# Mutating an antibody Fv against a hotdog fold thioesterase

A tryptophan on a helix marked the binding site on this hotdog fold thioesterase from Actinomycetes. The helix continued through leucine, isoleucine and small polar residues into a loop carrying an aspartate.

Target: MPVAGNTQSLGRLHGGATAAFTEALGSWCALIHASTLDKVCAGVDLNITHHRGATDGLLTGTATPVHLGRTITSHEIVVTDEQGRRICTARITNQLIEPR

Starting Fv: VH: QVQLVQSGAEVKKPGSSVKVSCKASGGSLIDYQISWVRQAPGQGLEWMGRITLYYGYANYAQKFQGRVTITADKSTSTAYMELSSLRSEDTAVYYCARIKLLLNPYYNYQWLDVWGQGTAVTVSS VL: DIQMTQSPSSLSASVGDRVTITCRASQSIRDKLSWYQQKPGKAPKLLIYAADNLESGVPSRFSGSGSGTDFTLTITSLQPEDFATYYCQQSRGGLFTFGQGTKVEIK

Here is the predicted structure of the unmutated complex.
Amino acid sequence: MPVAGNTQSLGRLHGGATAAFTEALGSWCALIHASTLDKVCAGVDLNITHHRGATDGLLTGTATPVHLGRTITSHEIVVTDEQGRRICTARITNQLIEPR
Amino acid sequence: QVQLVQSGAEVKKPGSSVKVSCKASGGSLIDYQISWVRQAPGQGLEWMGRITLYYGYANYAQKFQGRVTITADKSTSTAYMELSSLRSEDTAVYYCARIKLLLNPYYNYQWLDVWGQGTAVTVSS
Amino acid sequence: DIQMTQSPSSLSASVGDRVTITCRASQSIRDKLSWYQQKPGKAPKLLIYAADNLESGVPSRFSGSGSGTDFTLTITSLQPEDFATYYCQQSRGGLFTFGQGTKVEIK
């Protein structure tokens, strides 16, 4: 079941580990989709490009679904600073799996 | 804390449709997965379907497939339930309820922790 | 759809009584079951989630047990405020189903 075009700002981060932030955000979005199928998910791929170093201040992650299927999801994540400058761009892929 | 407020009571004629609203507040869009549940007078609870406001797509109970449409307006955090081709048997109180999630990579649990006040719908000629 | 059958459909009891309500699923739902209380004219209220977890603010005289297909709600010392209708609800597969309800009335 593909879902097109929904963009949401989901979280904020004081400087630091943008890769971990993007993975956490994307995994959480995938879990929200998985819940409608009574499933959970596991990360299978993260591609991240760092464009600009983060400084003091809040970072905002915006996740956009690329594909929401019965077995796999894909999200694009953009991290911006307080001035709206793009800090990094990520794509994360999750596999839907049965819960324990 | 999440709160749900529903639109007011309605009286409808057979063959028409009704659209009930459910406005969510006290959370963020990702806290709003909403079920619709109805209860005819003197009868039990009947689950109709659900919607994930963050993504905007819905899932339906088999009984209501084809007659009910559940939608959302993300900008107002409002879910809608529309029931078509109304019959007298559709006279009921219609509730919305928030699906609480307990999720991680290992388990998935869901239950209805916050309920709207209910919307009485009467179908009569 | 997974069917949920409650037993009994109604019962009469006195304050202080131990009350047991059962719920059976048509197929395994593991522990994905919740219990709700409803009083006339009010929305249902959550009591128990994940078969045996007590919701915050619910008195400890309420307890749940079971897994697979057979589940039980127990009230160990019935109080005047416990006269209500009780519903079980399964959440396996993401599509929910309620039992038909059990009305607990004053004797």

All structures were modelled, and each gain, loss or retention of binding was computed rather than measured. HC and LC mark the antibody's heavy and light chains, and residues without a chain label belong to the target. Numbering is sequential along each chain.

## 1. HC Y55N and HC P105Y

In CDR-H2, HC Tyr55 hydrogen-bonded to His75 and the Cys29 backbone and lay against Ile32, His33, Pro65 and Leu68. In CDR-H3, HC Pro105 only grazed Val40 and Cys41.

Computed binding went up, and this design became the parent sequence. HC Asn55 kept only Leu68, while HC Tyr105 covered Ser27 and Leu31. The new helix packing may have outweighed the losses, though neither mutation was tested alone.

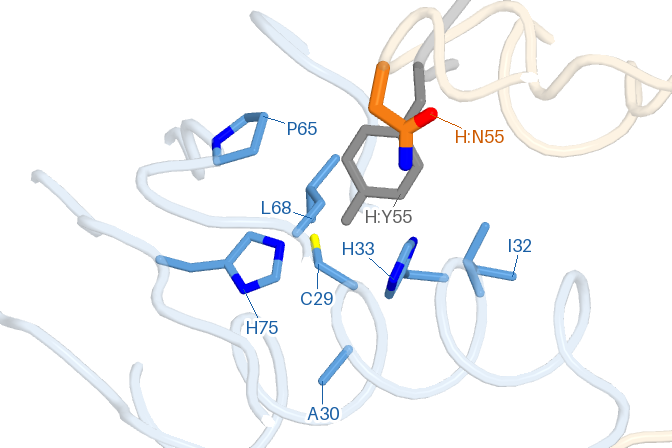
HC Y55N, with the old side chain gray, the new one orange, and target residues including Cys29, Leu68 and His75 blue. Only one of the repeated predictions is pictured each time, with dashes for its possible hydrogen bonds; a bond that most other predictions lack is treated as absent in the text.

## 2. HC Y32L and HC K100N

Neither HC Tyr32 in CDR-H1 nor HC Lys100 in CDR-H3 had a steady target contact.

The design was predicted to bind better, and both mutations were kept. The new residues also stayed off the target, but HC Asp31 gained a hydrogen bond to Trp28, suggesting an indirect effect on loop shape.

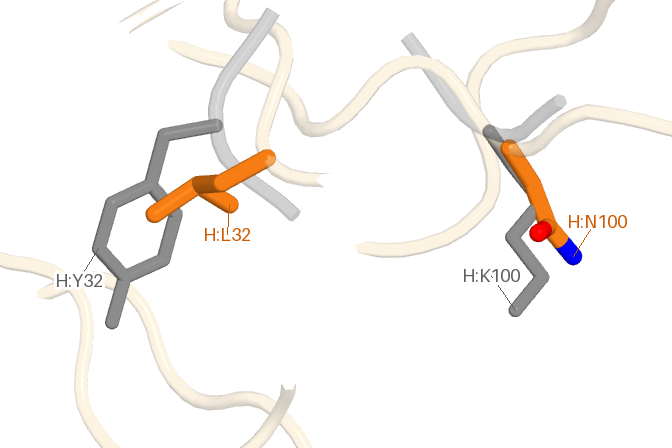
HC Y32L and HC K100N, with no target residue near enough to draw.

## 3. HC Y54P and LC G94D

HC Tyr54 rested on Cys29 and Ile32 and bonded to the Cys29 backbone. LC Gly94, in CDR-L3, skimmed Thr36, Leu37 and Asp38.

Computed binding fell sharply, and no reliable complex emerged. Proline may have distorted CDR-H2, or aspartate may have fitted poorly where glycine had been.

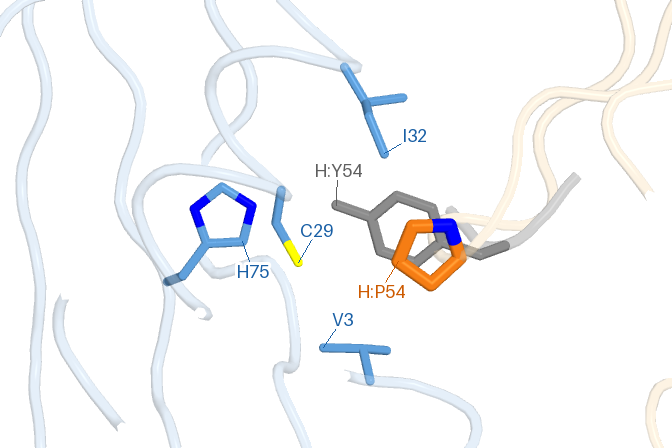
HC Y54P with target Cys29, Ile32 and His75.

## 4. HC Y105F and LC S91D

HC Tyr105 covered Ser27 and Leu31 and hydrogen-bonded to Ser27. LC Ser91 scarcely reached Asp38.

Computed binding held about level, and the parent sequence stood. HC Phe105 kept the packing and added Cys41, while LC Asp91 remained peripheral. The ring probably mattered more than its hydroxyl.

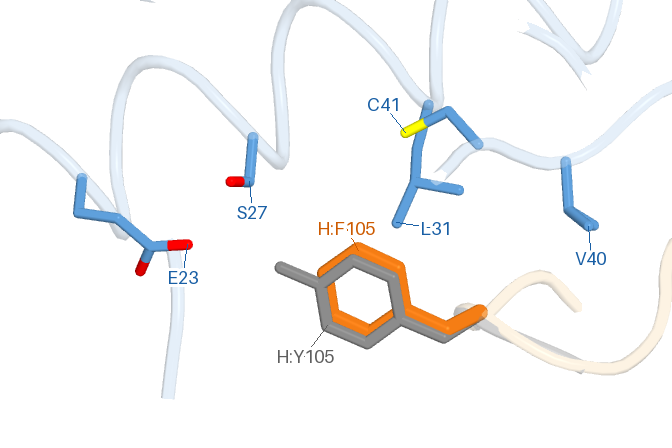
HC Y105F with target Ser27, Leu31 and Cys41.

## 5. HC Y106W and HC N108F

HC Tyr106 lay against Arg100, their backbones hydrogen-bonded. HC Asn108 touched Ser35, Asp38 and Pro99 and bonded to the Lys39 backbone.

This design was predicted to bind worse. HC Trp106 still met Arg100, and HC Phe108 met Leu31, Ser35 and Lys39, but both hydrogen bonds disappeared. Bulk apparently could not replace them.

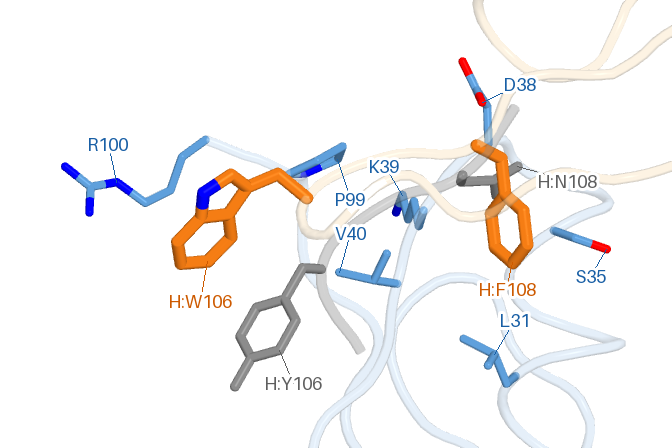
HC Y106W and HC N108F with target Ser35, Lys39 and Arg100.

## 6. HC Y57K and HC L103I

HC Tyr57 spanned His33, Thr36 and Leu68, while HC Leu103 nestled among Trp28, Leu31, Ile32 and Ser35.

Computed binding dropped steeply. HC Lys57 kept His33 and bonded to the Leu68 backbone but lost Thr36, and HC Ile103 lost Ile32. Either shape may have matched the helix less closely.

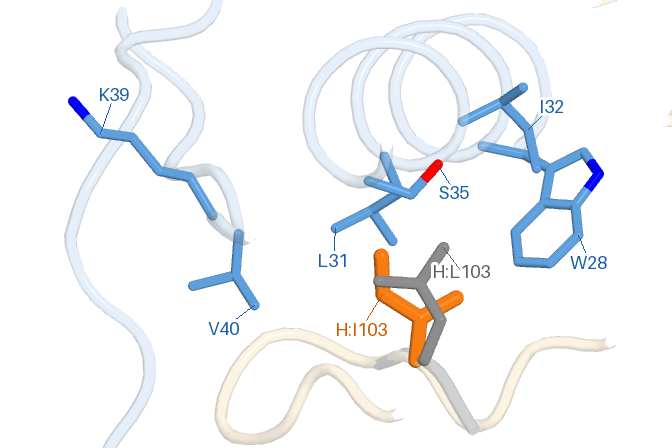
HC L103I with target Trp28, Leu31, Ile32 and Ser35.

## 7. LC S91K and LC G94K

LC Ser91 and LC Gly94 both sat at the fringe of Asp38.

The design was predicted to bind far worse and could not be placed with confidence. Despite the nearby negative charge, long lysines may have crowded or reshaped CDR-L3.

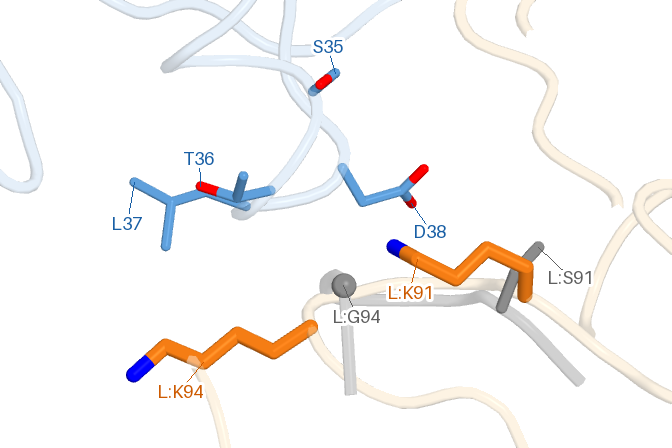
LC S91K and LC G94K with target Thr36, Leu37 and Asp38.

## 8. HC R50L and HC Y57T

HC Arg50 and HC Tyr57 both pressed on Thr36, the tyrosine also reaching His33 and Leu68.

Computed binding went far down. The shorter replacements only brushed the target, and HC Gln33 lost its hydrogen bonds to Ser35 and the Ile32 backbone. Reach across the helix seemed important.

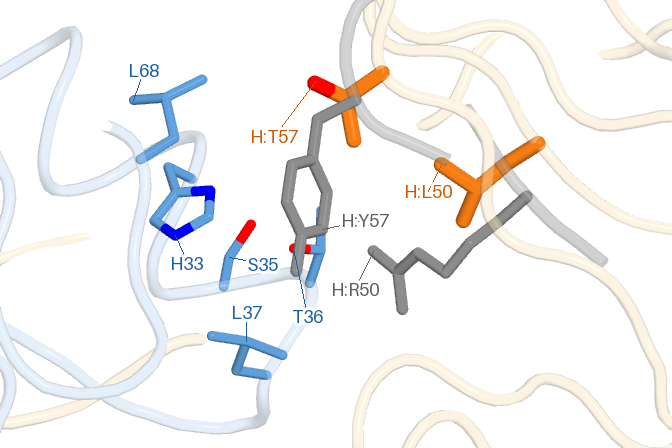
HC R50L and HC Y57T with target His33, Thr36 and Leu68.

## 9. HC Y57G and HC L103R

HC Tyr57 covered the His33 side of the helix, and HC Leu103 the Leu31 side.

Much worse binding was predicted, with no dependable pose. Losing the ring and putting a charge against a hydrophobic patch were both plausible causes.

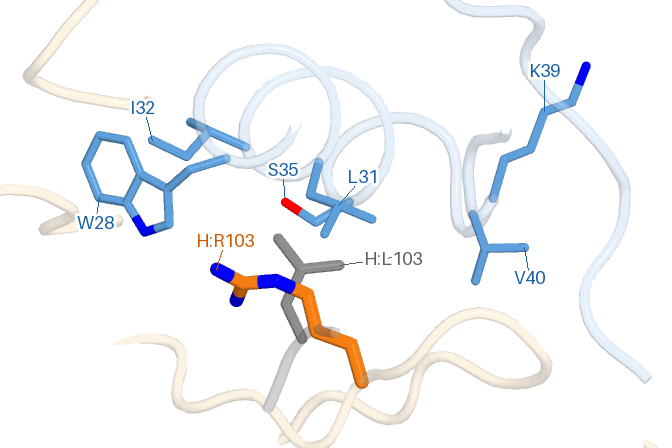
HC L103R with target Trp28, Leu31 and Ile32.

## 10. HC Y105R and HC N108Q

HC Tyr105 engaged Ser27 and Leu31, and HC Asn108 held the Lys39 backbone.

Computed binding went down. HC Arg105 made only glancing contacts, while HC Gln108 moved its hydrogen bonding to Asp38. Those new bonds apparently did not repay the loss of the ring and the Lys39 bond.

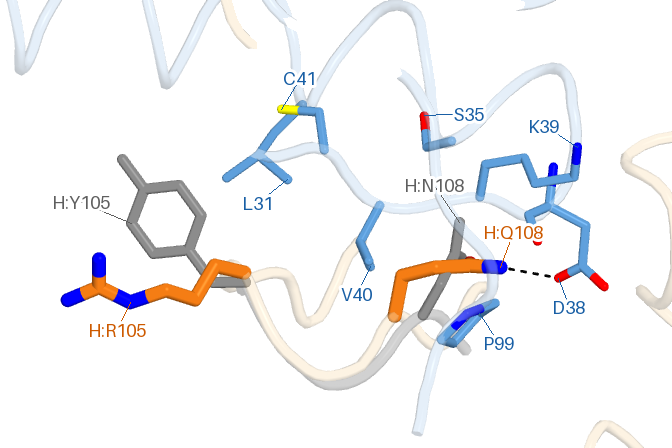
HC Y105R and HC N108Q with target Leu31, Asp38 and Lys39.

## 11. HC I30M and HC Y54K

HC Ile30 touched Ala4, Trp28 and Cys29, and HC Tyr54 engaged Cys29 and Ile32.

Predicted binding was essentially unchanged, and the parent sequence was retained. HC Met30 kept only Ala4, and HC Lys54 had no steady contact. The contacts did not explain this tolerance.

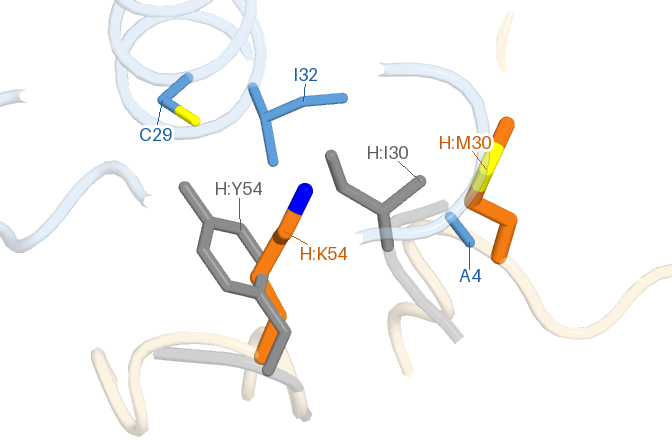
HC I30M and HC Y54K with target Ala4, Cys29 and Ile32, the old binder overlaid on the new pose.

## 12. HC Y57S and HC Q110R

HC Tyr57 bridged His33, Thr36 and Leu68, and HC Gln110 bonded to the Ser35 backbone.

The design was predicted to bind much worse. HC Arg110 kept that bond and added a salt bridge to Asp38, but HC Ser57 lost steady contact. The missing ring was again a likely cause.

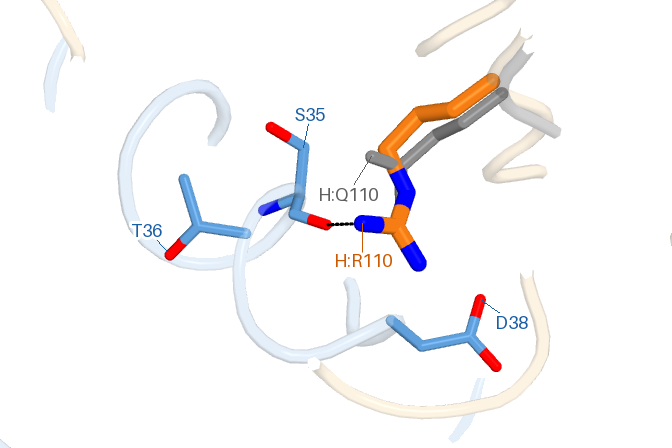
HC Q110R with target Ser35, Thr36 and Asp38.

## 13. HC D31E and HC N55S

HC Asp31 touched and hydrogen-bonded to Trp28, while HC Asn55 leaned on Leu68.

Computed binding rose, making this the parent sequence. HC Glu31 kept the Trp28 contacts and also reached Ile32, whereas HC Ser55 only skirted Pro65 and Leu68. Glutamate's extra methylene may have helped, as may the smaller serine.

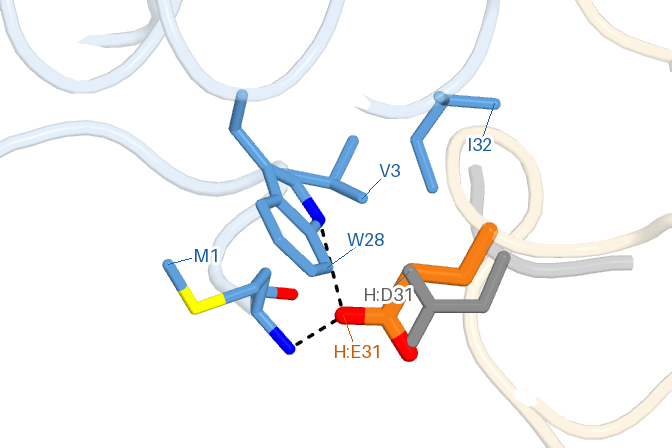
HC D31E with target Trp28 and Ile32.

## 14. HC L103Y and LC S91K

HC Leu103 fitted among Trp28, Leu31, Ile32 and Ser35, and LC Ser91 grazed Asp38.

The pair was predicted to bind worse. HC Tyr103 retained only Leu31, and LC Lys91 formed no salt bridge with Asp38. Tyrosine was perhaps too large for the leucine's niche.

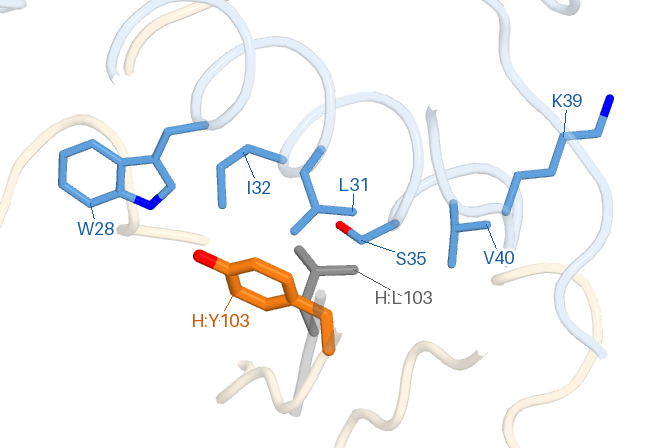
HC L103Y with target Trp28, Leu31, Ile32 and Ser35.

## 15. HC R50N and HC N104I

HC Arg50 rested on Thr36, while HC Asn104 lightly touched Leu31 and Val40.

Computed binding went down markedly. Neither replacement held a contact, HC Tyr57 lost Thr36, and HC Tyr54 lost Ile32 and its Cys29 bond. The arginine may have helped position CDR-H2.

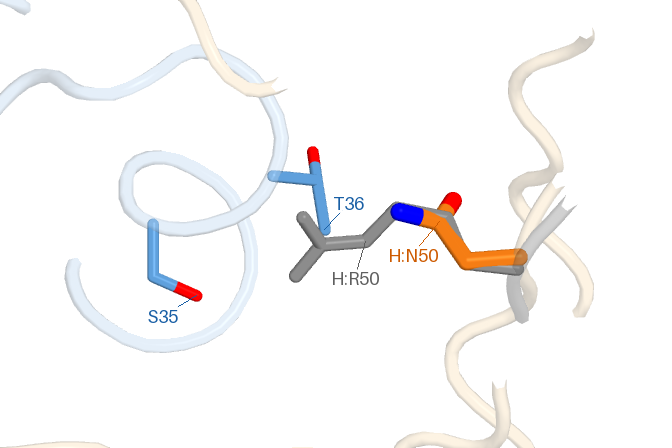
HC R50N with target Ser35 and Thr36.

## 16. HC S28N and HC Y107P

HC Ser28 had no steady contact, and HC Tyr107 just reached Val40 and Pro99.

This design was predicted to bind far worse. Neither new residue engaged the target, while HC Leu103 lost Ser35 and HC Tyr105 lost its Ser27 bond. Proline may have bent CDR-H3 out of position.

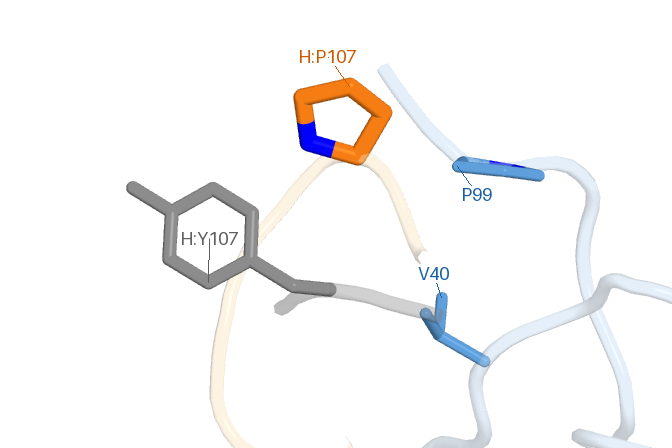
HC Y107P with target Val40 and Pro99.

## 17. HC N104F and LC G94D

HC Asn104 brushed Leu31 and Val40, and LC Gly94 bordered Thr36 through Asp38.

Computed binding fell a long way. HC Phe104 stayed marginal, and LC Asp94 gained Leu37 and a salt bridge to Arg70. However, HC Leu103 lost Ser35 and HC Tyr105 lost Ser27, suggesting that CDR-H3 had been unseated.

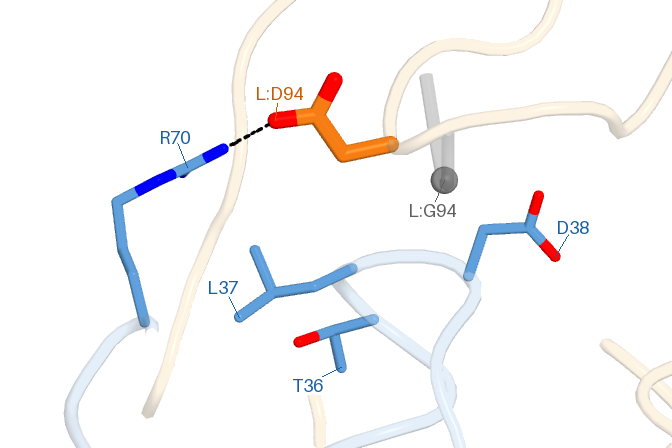
LC G94D with target Leu37, Asp38 and Arg70.

## 18. LC S91D and LC G94F

LC Ser91 and LC Gly94 made only faint contact around Asp38.

Worse binding was predicted. LC Asp91 stayed peripheral and LC Phe94 met Leu37, but LC Lys32 lost its packing against Asp38. Because LC S91D had been tolerated in design 4, replacing the glycine was the likelier cause.

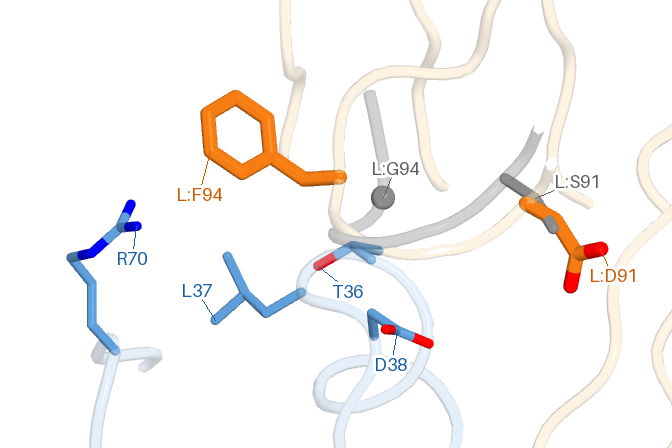
LC S91D and LC G94F with target Leu37 and Asp38.

## What the predictions favored

Design 13 was the best overall and was predicted to bind far better than the start, with a confidently modelled interface. It carried HC D31E, Y32L, Y55S, K100N and P105Y.

Final Fv: VH: QVQLVQSGAEVKKPGSSVKVSCKASGGSLIELQISWVRQAPGQGLEWMGRITLYSGYANYAQKFQGRVTITADKSTSTAYMELSSLRSEDTAVYYCARINLLLNYYYNYQWLDVWGQGTAVTVSS VL: DIQMTQSPSSLSASVGDRVTITCRASQSIRDKLSWYQQKPGKAPKLLIYAADNLESGVPSRFSGSGSGTDFTLTITSLQPEDFATYYCQQSRGGLFTFGQGTKVEIK

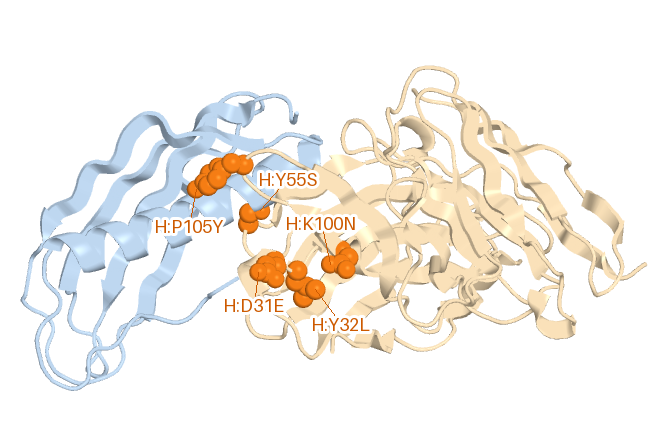
The final complex, with the target pale blue, the binder pale orange and the mutated side chains as orange spheres.

The predictions favored close packing along the target helix: leucine at HC 103 against Trp28, Leu31 and Ile32, an aromatic ring at HC 105 over Ser27 and Leu31, and HC Tyr57 with HC Arg50 around Thr36. Polar partners surrounded this core, with HC Glu31 at Trp28, HC Gln33 and HC Gln110 at Ser35, HC Asn108 at the Lys39 backbone, the HC Tyr106 backbone at Arg100, and LC Lys32 at Asp38. A small side chain sufficed at HC 55.

They disfavored replacing HC Arg50, HC Tyr57, HC Leu103, HC Asn108 or LC Gly94, enlarging HC 104, and placing proline at HC 54 or HC 107 or lysine at LC 91. Since mutations came in pairs, these preferences remained inferences, firmest where different replacements agreed. New salt bridges did not rescue computed binding when helix packing was lost.